# Minibinder variants against a Bacteroidota RNA polymerase sigma-70 factor

The target is an RNA polymerase sigma-70 factor from Bacteroidota.

Target sequence: MEETINIRSIFKQIANDDPRAFQLFFDYTYMKLYRYTSYFLVEKGVCKDVISDVYLYLWQNRKQLPEIQNYENYLFICARNHALKYKSESDKYQKIRLEDADLGGLSEKSTPEQEILDNELKKIIELAINSLPEKCRLIFFMVREENMTYKEVAQILSISDRTVHAQMCIAIRKIGIVIQEYRTGKKIK

Starting binder: SEEEEVKILARQAEFVSELILVLSKEGFTPEEILEIILISFKYDPKNKKVVRILTRAVKKIKREYKKNKDITSEEALKILRDLLNQ

This is the structural model for those sequences.
């Protein structure tokens, strides 16, 4: 099995209506999507329905797939949004737009309270988050947006607690570096 | 709600305390650190209970760092968790 699967290339093939590329993507991602879906749902039968809905959604929207930069984050959000449809009530949760799932703007503000804080600093922090490596960005999203503990993230992603901690430290340092460079006038923009 | 954000902070305590400690080591002021936390974690700046806990945590962790440059992530986490239990 080739672990060096080029997801960007596979997405381009899927966008060109290639069912073999879609099958490869399915085989590569199924267990990951199952773990994401299982986190949000209790019943096994509902998990299979949600997973099927996610893959149907991906195929139906395949023309947009090549624009996805962070496919793991995209899959996690798809699983979340589709799983929320199956909860009995309180399904008023605001869906995260799937195009935005690839951006650090997953925490987009729609409340007036955000206008109290320095908007320039907010933009800089979001840029730092957007510059994180794919795995680091997903872990950061799970902690920041889904309020997961490091232990929960480790369990869901099937990685060690130490790996989660190390990735979060990378994210924290990147945020700090970007803010410090901006405040000292090292920015070029 | 206020209670929900306190519970969120409790769940994020490992990350928040680590963020405070790292930014303290990088020389950020307590006010700068608080602002970064509120923006990064979408805490409502009008939630007086959460802001109070964070303000106290930032000031105390930074003070402890000034006393002992070798303060650990576990020690920073303990400080935040103690404040959450008040």

All structures and binding effects come from computed models of the complex rather than from measurement.

## Round 1: E32A and K42Y

With E32A and K42Y, the binder is predicted to bind far less tightly than the starting design, the initial baseline. Binder E32 in helix 2 forms a salt bridge with target R183, and loop residue K42 forms one with target E145. The variant cannot be placed reliably. Losing both charge pairs is a plausible cause, though their contributions cannot be separated.

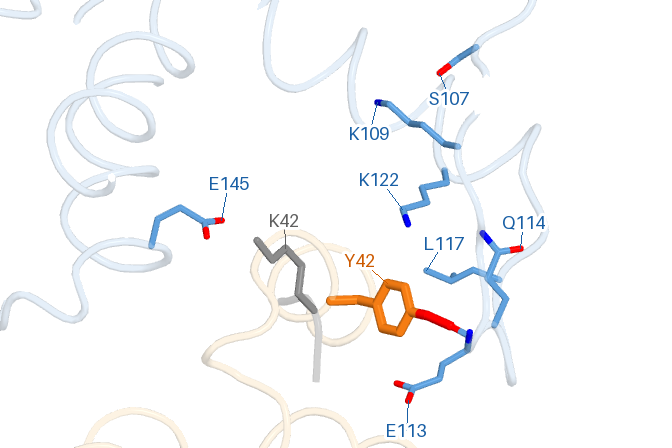
K42Y near target E113, L117 and E145, with the old side chain gray, the new one orange and target residues blue. Dashes in these pictures mark polar contacts in a single prediction; the text follows the consensus of the predictions, so the two can differ.

## Round 2: R11M, E14Y and S40Y

R11M, E14Y and S40Y are evaluated together, and the computed effect on binding is strongly unfavorable. In helix 1, binder R11 pairs with target E152 and hydrogen-bonds to the N147 backbone, while E14 rests against target Y150. In helix 2, the S40 backbone bonds to target R144. No dependable binding mode emerges, perhaps because methionine lacks the charge or tyrosine crowds position 40.

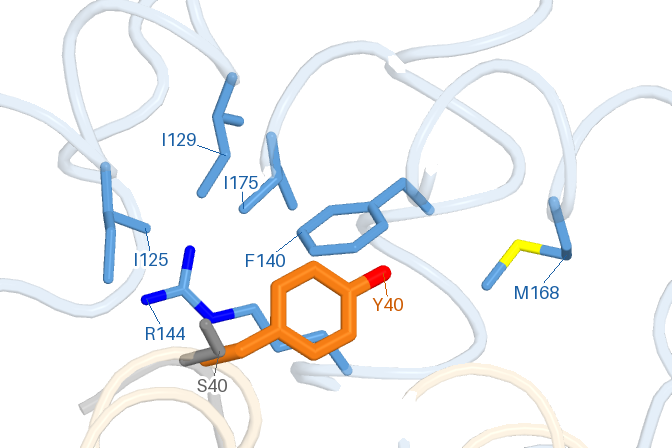
S40Y superimposed on the baseline pose, near target I125, F140 and R144.

## Round 3: V22Y and F28D

The V22Y/F28D variant is modelled to bind more strongly than the baseline. Binder V22 in helix 1 touches only target I172, whereas Y22 also reaches R173 and G176. Loop residue F28 lies against target I179, Q180 and R183, but D28 only grazes I179. Binder E18 trades target I172 for a hydrogen bond to H165. The broader tyrosine surface probably outweighs the lost loop packing, although neither mutation is tested alone. Both are carried forward.

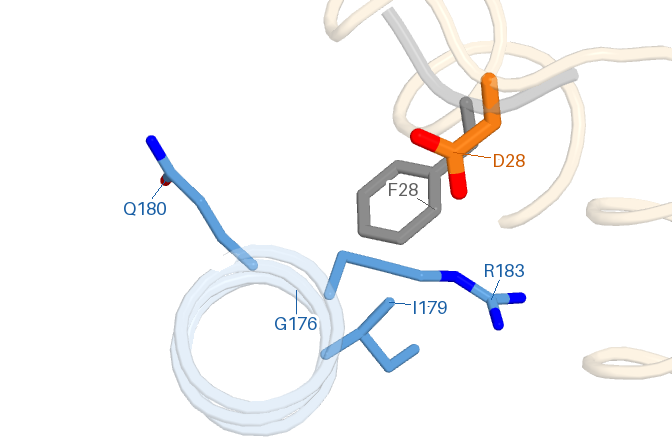
F28D beside target G176, I179, Q180 and R183.

## Round 4: K42E and K46D

If tested, K42E with K46D is expected to come out far behind the baseline. In the binder loop, K42 pairs with target E145 despite the nearby positive R144, while K46 has no persistent partner. The variant has no reliable placement. Charge reversal at position 42 may turn attraction to target E145 into repulsion.

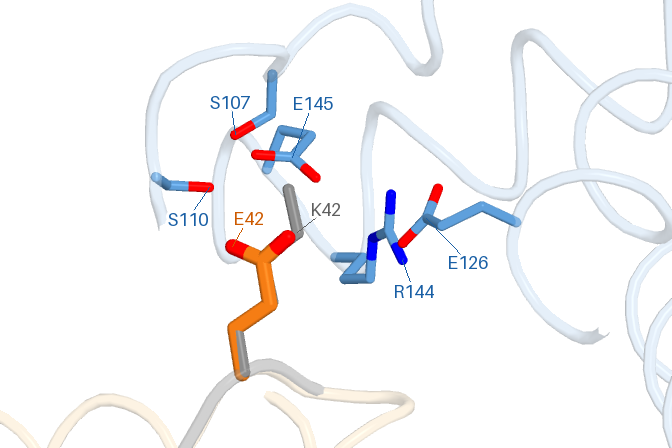
K42E superimposed on the baseline pose, near target E126, R144 and E145.

## Round 5: D28F, S40T and F41M

With D28F, S40T and F41M, the binder is predicted to bind more tightly. The restored F28 again covers target I179, Q180 and R183, and the neighboring binder G27 backbone gains a hydrogen bond to R183. In helix 2, T40 keeps the backbone bond to target R144 and, with an extra methyl group, now meets F140. Flexible M41 settles against target R144, which F41 only brushed. Any of these gains may contribute, and all three mutations enter the baseline.

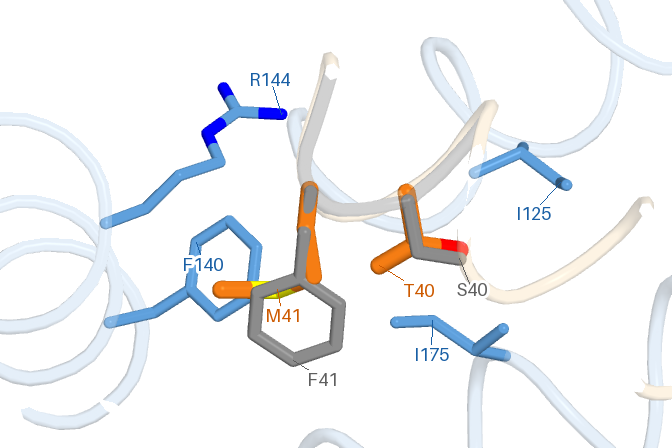
S40T and F41M with target I125, F140, R144 and I175.

## Round 6: E18M and T40A

For E18M with T40A, the computed verdict is strongly unfavorable. Binder E18 in helix 1 contacts target I172, and T40 engages target F140 and R144. Neither replacement holds a lasting contact. The binder shifts, and helix 2 loses its interactions with target L117 and D118. Alanine may be too small to reach target F140, but this round does not separate the mutations.

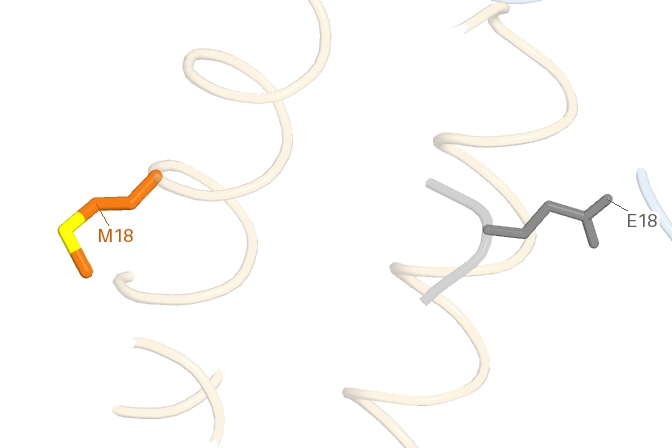
E18M with the baseline binder superimposed on the variant pose and no target residue within drawing range.

## Round 7: Q12N, E18M and K49R

The Q12N/E18M/K49R variant is modelled to bind less strongly than the baseline. Binder Q12 in helix 1 hydrogen-bonds to target N147 and the backbone of V143 and R144, whereas N12 bonds to target R183 instead. M18 again lacks a stable partner, as does position 49 in helix 3 with either residue. Asparagine, one methylene shorter, may be unable to sustain the glutamine network.

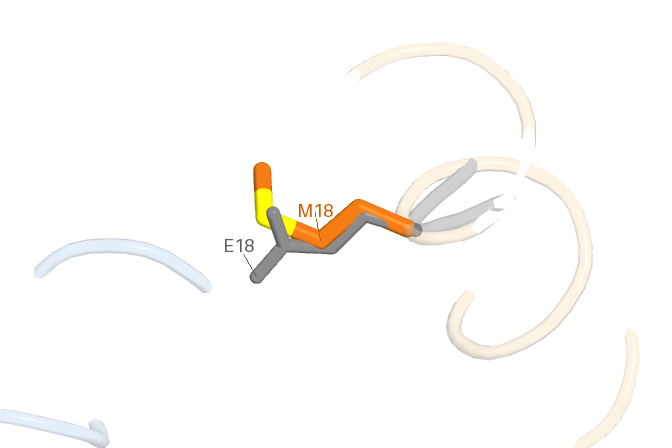
E18M with the baseline binder overlaid on the variant pose and no target residue near enough to show.

## Round 8: R11K and E18M

R11K with E18M is expected to come out about level with the baseline, which is retained. Binder K11 preserves the salt bridge to target E152 but loses arginine's contacts with N147 and T149. M18 now nestles among target Y150, H165, M168, C169 and I172, so gains and losses may cancel. Methionine is tolerated here, which suggests that its companion mutations matter in rounds 6 and 7.

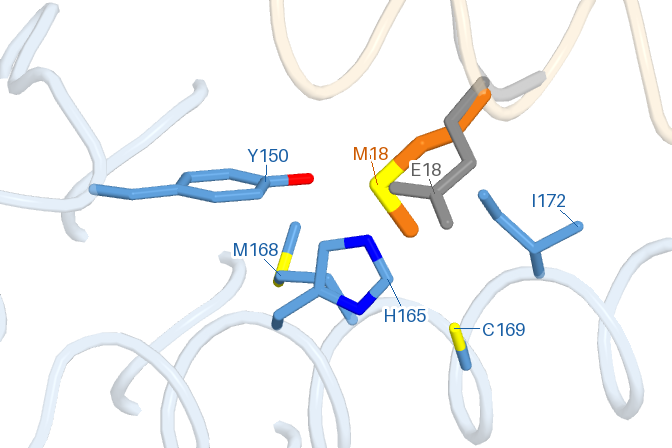
E18M among target Y150, H165, M168, C169 and I172.

## Round 9: F15W and K42D

With F15W and K42D, predicted binding is weaker. Binder F15 in helix 1 occupies a hydrophobic patch formed by target F140, Y150, M168 and I172. The variant docks differently, with W15 against target L117, L121 and R183. Binder D42 lacks the salt bridge to target E145 and only skims Q180. An oversized ring, the reversed charge or both could disfavor the original arrangement.

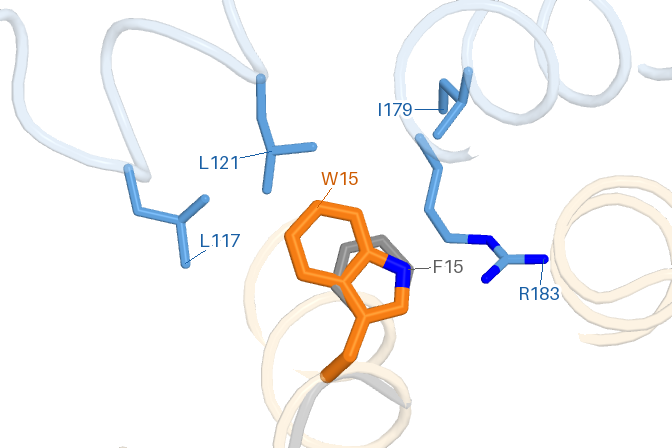
F15W near target L117, L121 and R183, with the baseline binder superimposed on the variant pose.

## Round 10: R11P, E14L and E35D

R11P, E14L and E35D are evaluated together, and the computed effect is roughly neutral. Binder P11 touches target N147 but forfeits arginine's hydrogen bond and salt bridge. L14 stays against target Y150 without bonding to its backbone. In helix 2, the shorter D35 loses the bond to the target D118 backbone and just brushes L117. The contacts do not explain why these losses cost so little. The baseline is unchanged.

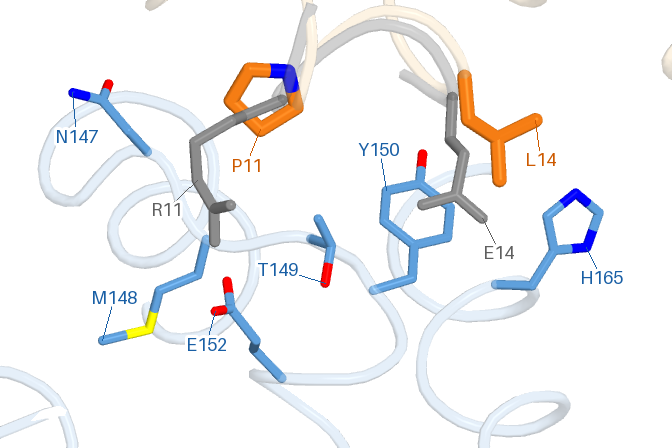
R11P and E14L near target N147, T149, Y150 and E152.

## Round 11: E26F and P45V

The E26F/P45V variant is modelled to bind less strongly than the baseline. Binder E26, at the end of helix 1, has only marginal contact with target Q180 and R183, while loop residue P45 sits against target E113, I116 and L117. In a different binding mode, F26 meets target K122, I125, E126 and I129, and V45 has no consistent partner. The new ring may favor a competing placement, or losing proline may loosen the loop.

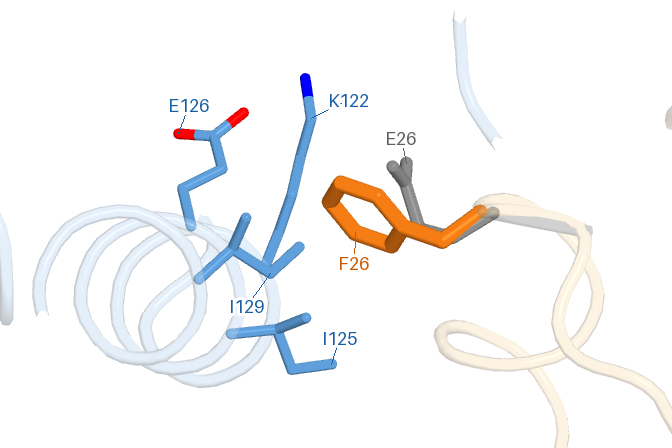
E26F near target K122, I125, E126 and I129, with the baseline binder superimposed on the variant pose.

## Round 12: L19W and E32Y

If tested, L19W with E32Y is expected to fall far behind the baseline. In helix 1, binder W19 keeps leucine's contact with target I172 and adds I175. Y32 exchanges the salt bridge to target R183 for contact with L121. Binder F15 moves from target Y150 to V143, and bonds to the target Y150 and D118 backbones disappear. Both the added bulk and the lost charge pair are plausible causes.

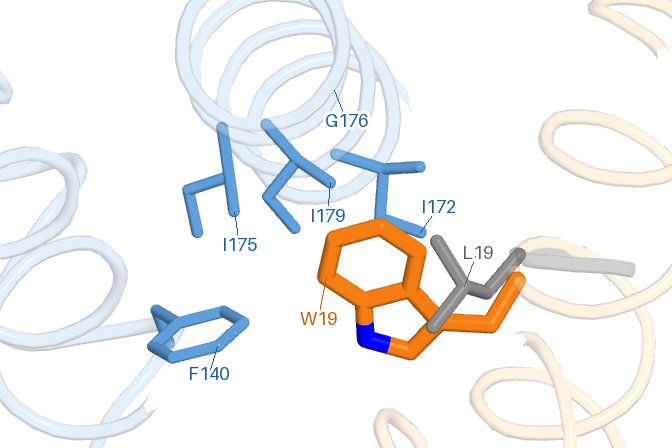
L19W beside target F140, I172, I175 and I179.

## Round 13: I39W and P45H

With I39W and P45H, the binder is predicted to bind far less tightly. Binder I39 in helix 2 fits among target L117, L121, K122 and I125, next to the surface covered by binder P45. The variant yields no trustworthy pose, possibly because this snug region cannot accommodate larger rings.

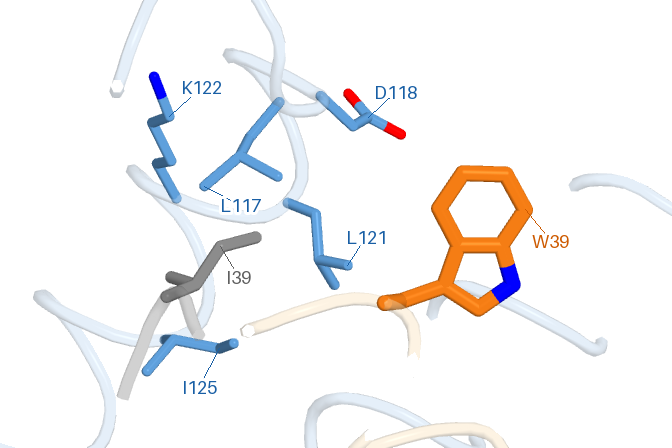
I39W superimposed on the baseline pose, among target L117, L121, K122 and I125.

## Round 14: Q12I and F15Y

For Q12I with F15Y, the computed effect on binding is strongly unfavorable. Binder I12 cannot make glutamine's side-chain hydrogen bonds and finds no lasting contact. Y15 touches target V143 and M168 but loses F140, Y150 and I172. The binder shifts, and its T40 also leaves target F140. The missing polar anchor, a hydroxyl in a hydrophobic patch or both may be responsible.

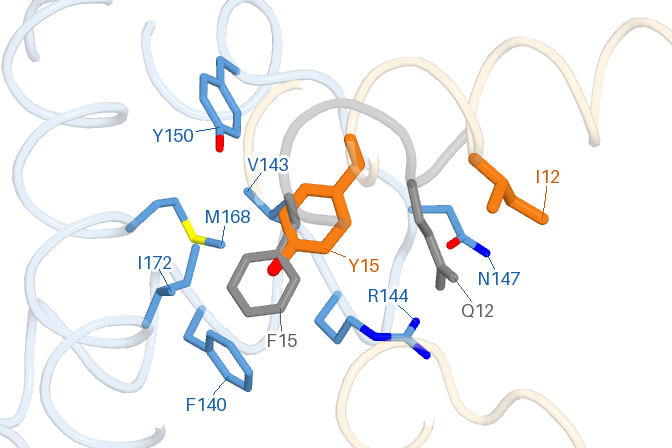
F15Y and Q12I near target F140, V143, R144, N147 and M168.

## Round 15: R11K, E14M and E35Q

The R11K/E14M/E35Q variant is modelled to bind about as strongly as the baseline. Binder K11 here keeps arginine's contacts with target N147, T149 and E152. M14 rests on target Y150 without the backbone bond, and Q35 swaps the bond to target D118 for contact with L121. As in round 10, these three positions appear permissive. The mutations are not carried forward.

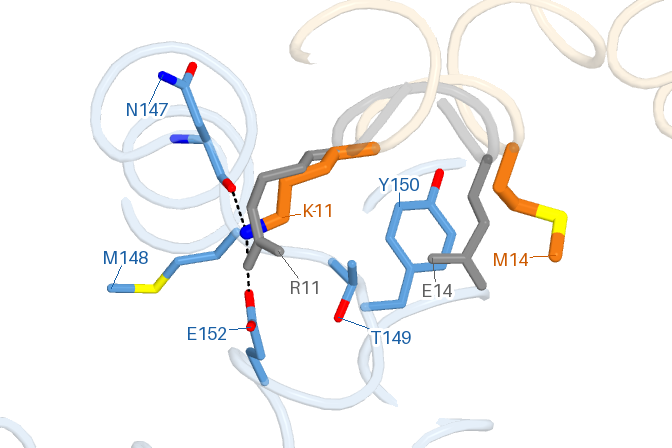
R11K and E14M near target N147, M148, T149, Y150 and E152.

## Final design

The best design is the round 5 variant, which differs from the start by V22Y, S40T and F41M. It is predicted to bind far better than the starting binder, with a confidently modelled interface.

Final sequence: SEEEEVKILARQAEFVSELILYLSKEGFTPEEILEIILITMKYDPKNKKVVRILTRAVKKIKREYKKNKDITSEEALKILRDLLNQ

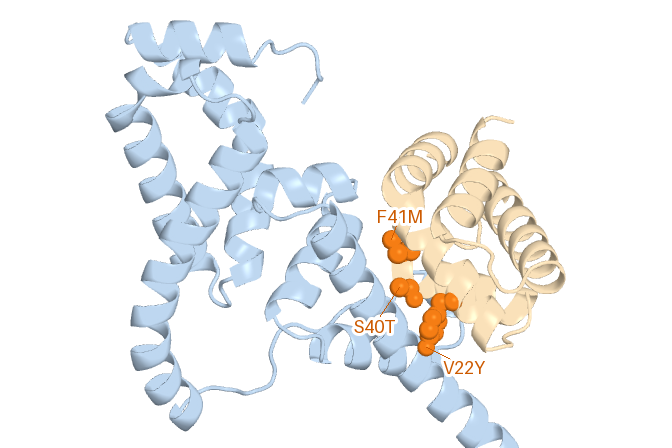
The final complex, with the target pale blue, the binder pale orange and the side chains changed by V22Y, S40T and F41M as orange spheres.

## What the target wants from a binder

The predictions favor two helices with closely fitted nonpolar side chains and a few polar anchors, although roles are inferred from combined mutations. On helix 1, they favor glutamine at 12 for hydrogen bonds to target V143, R144 and N147, and phenylalanine at 15 for the patch around target F140 and M168. Leucine at 19 and tyrosine at 22 cover target I172, with loop residue F28 reaching target I179.

On helix 2, the models prefer moderately sized side chains: I39 against target L117, L121 and I125, T40 against target F140, and M41 against target R144. They also favor an acid at 32 for target R183, a base at 42 for target E145, and proline at 45.

Binder positions 11, 14 and 35 tolerate several substitutions without predicted gain. The predictions disfavor combinations that replace Q12 or P45, remove the charge at 32, neutralize or reverse it at 42, place alanine at 40, or introduce larger aromatic side chains at 15, 19, 26, 39 or 40.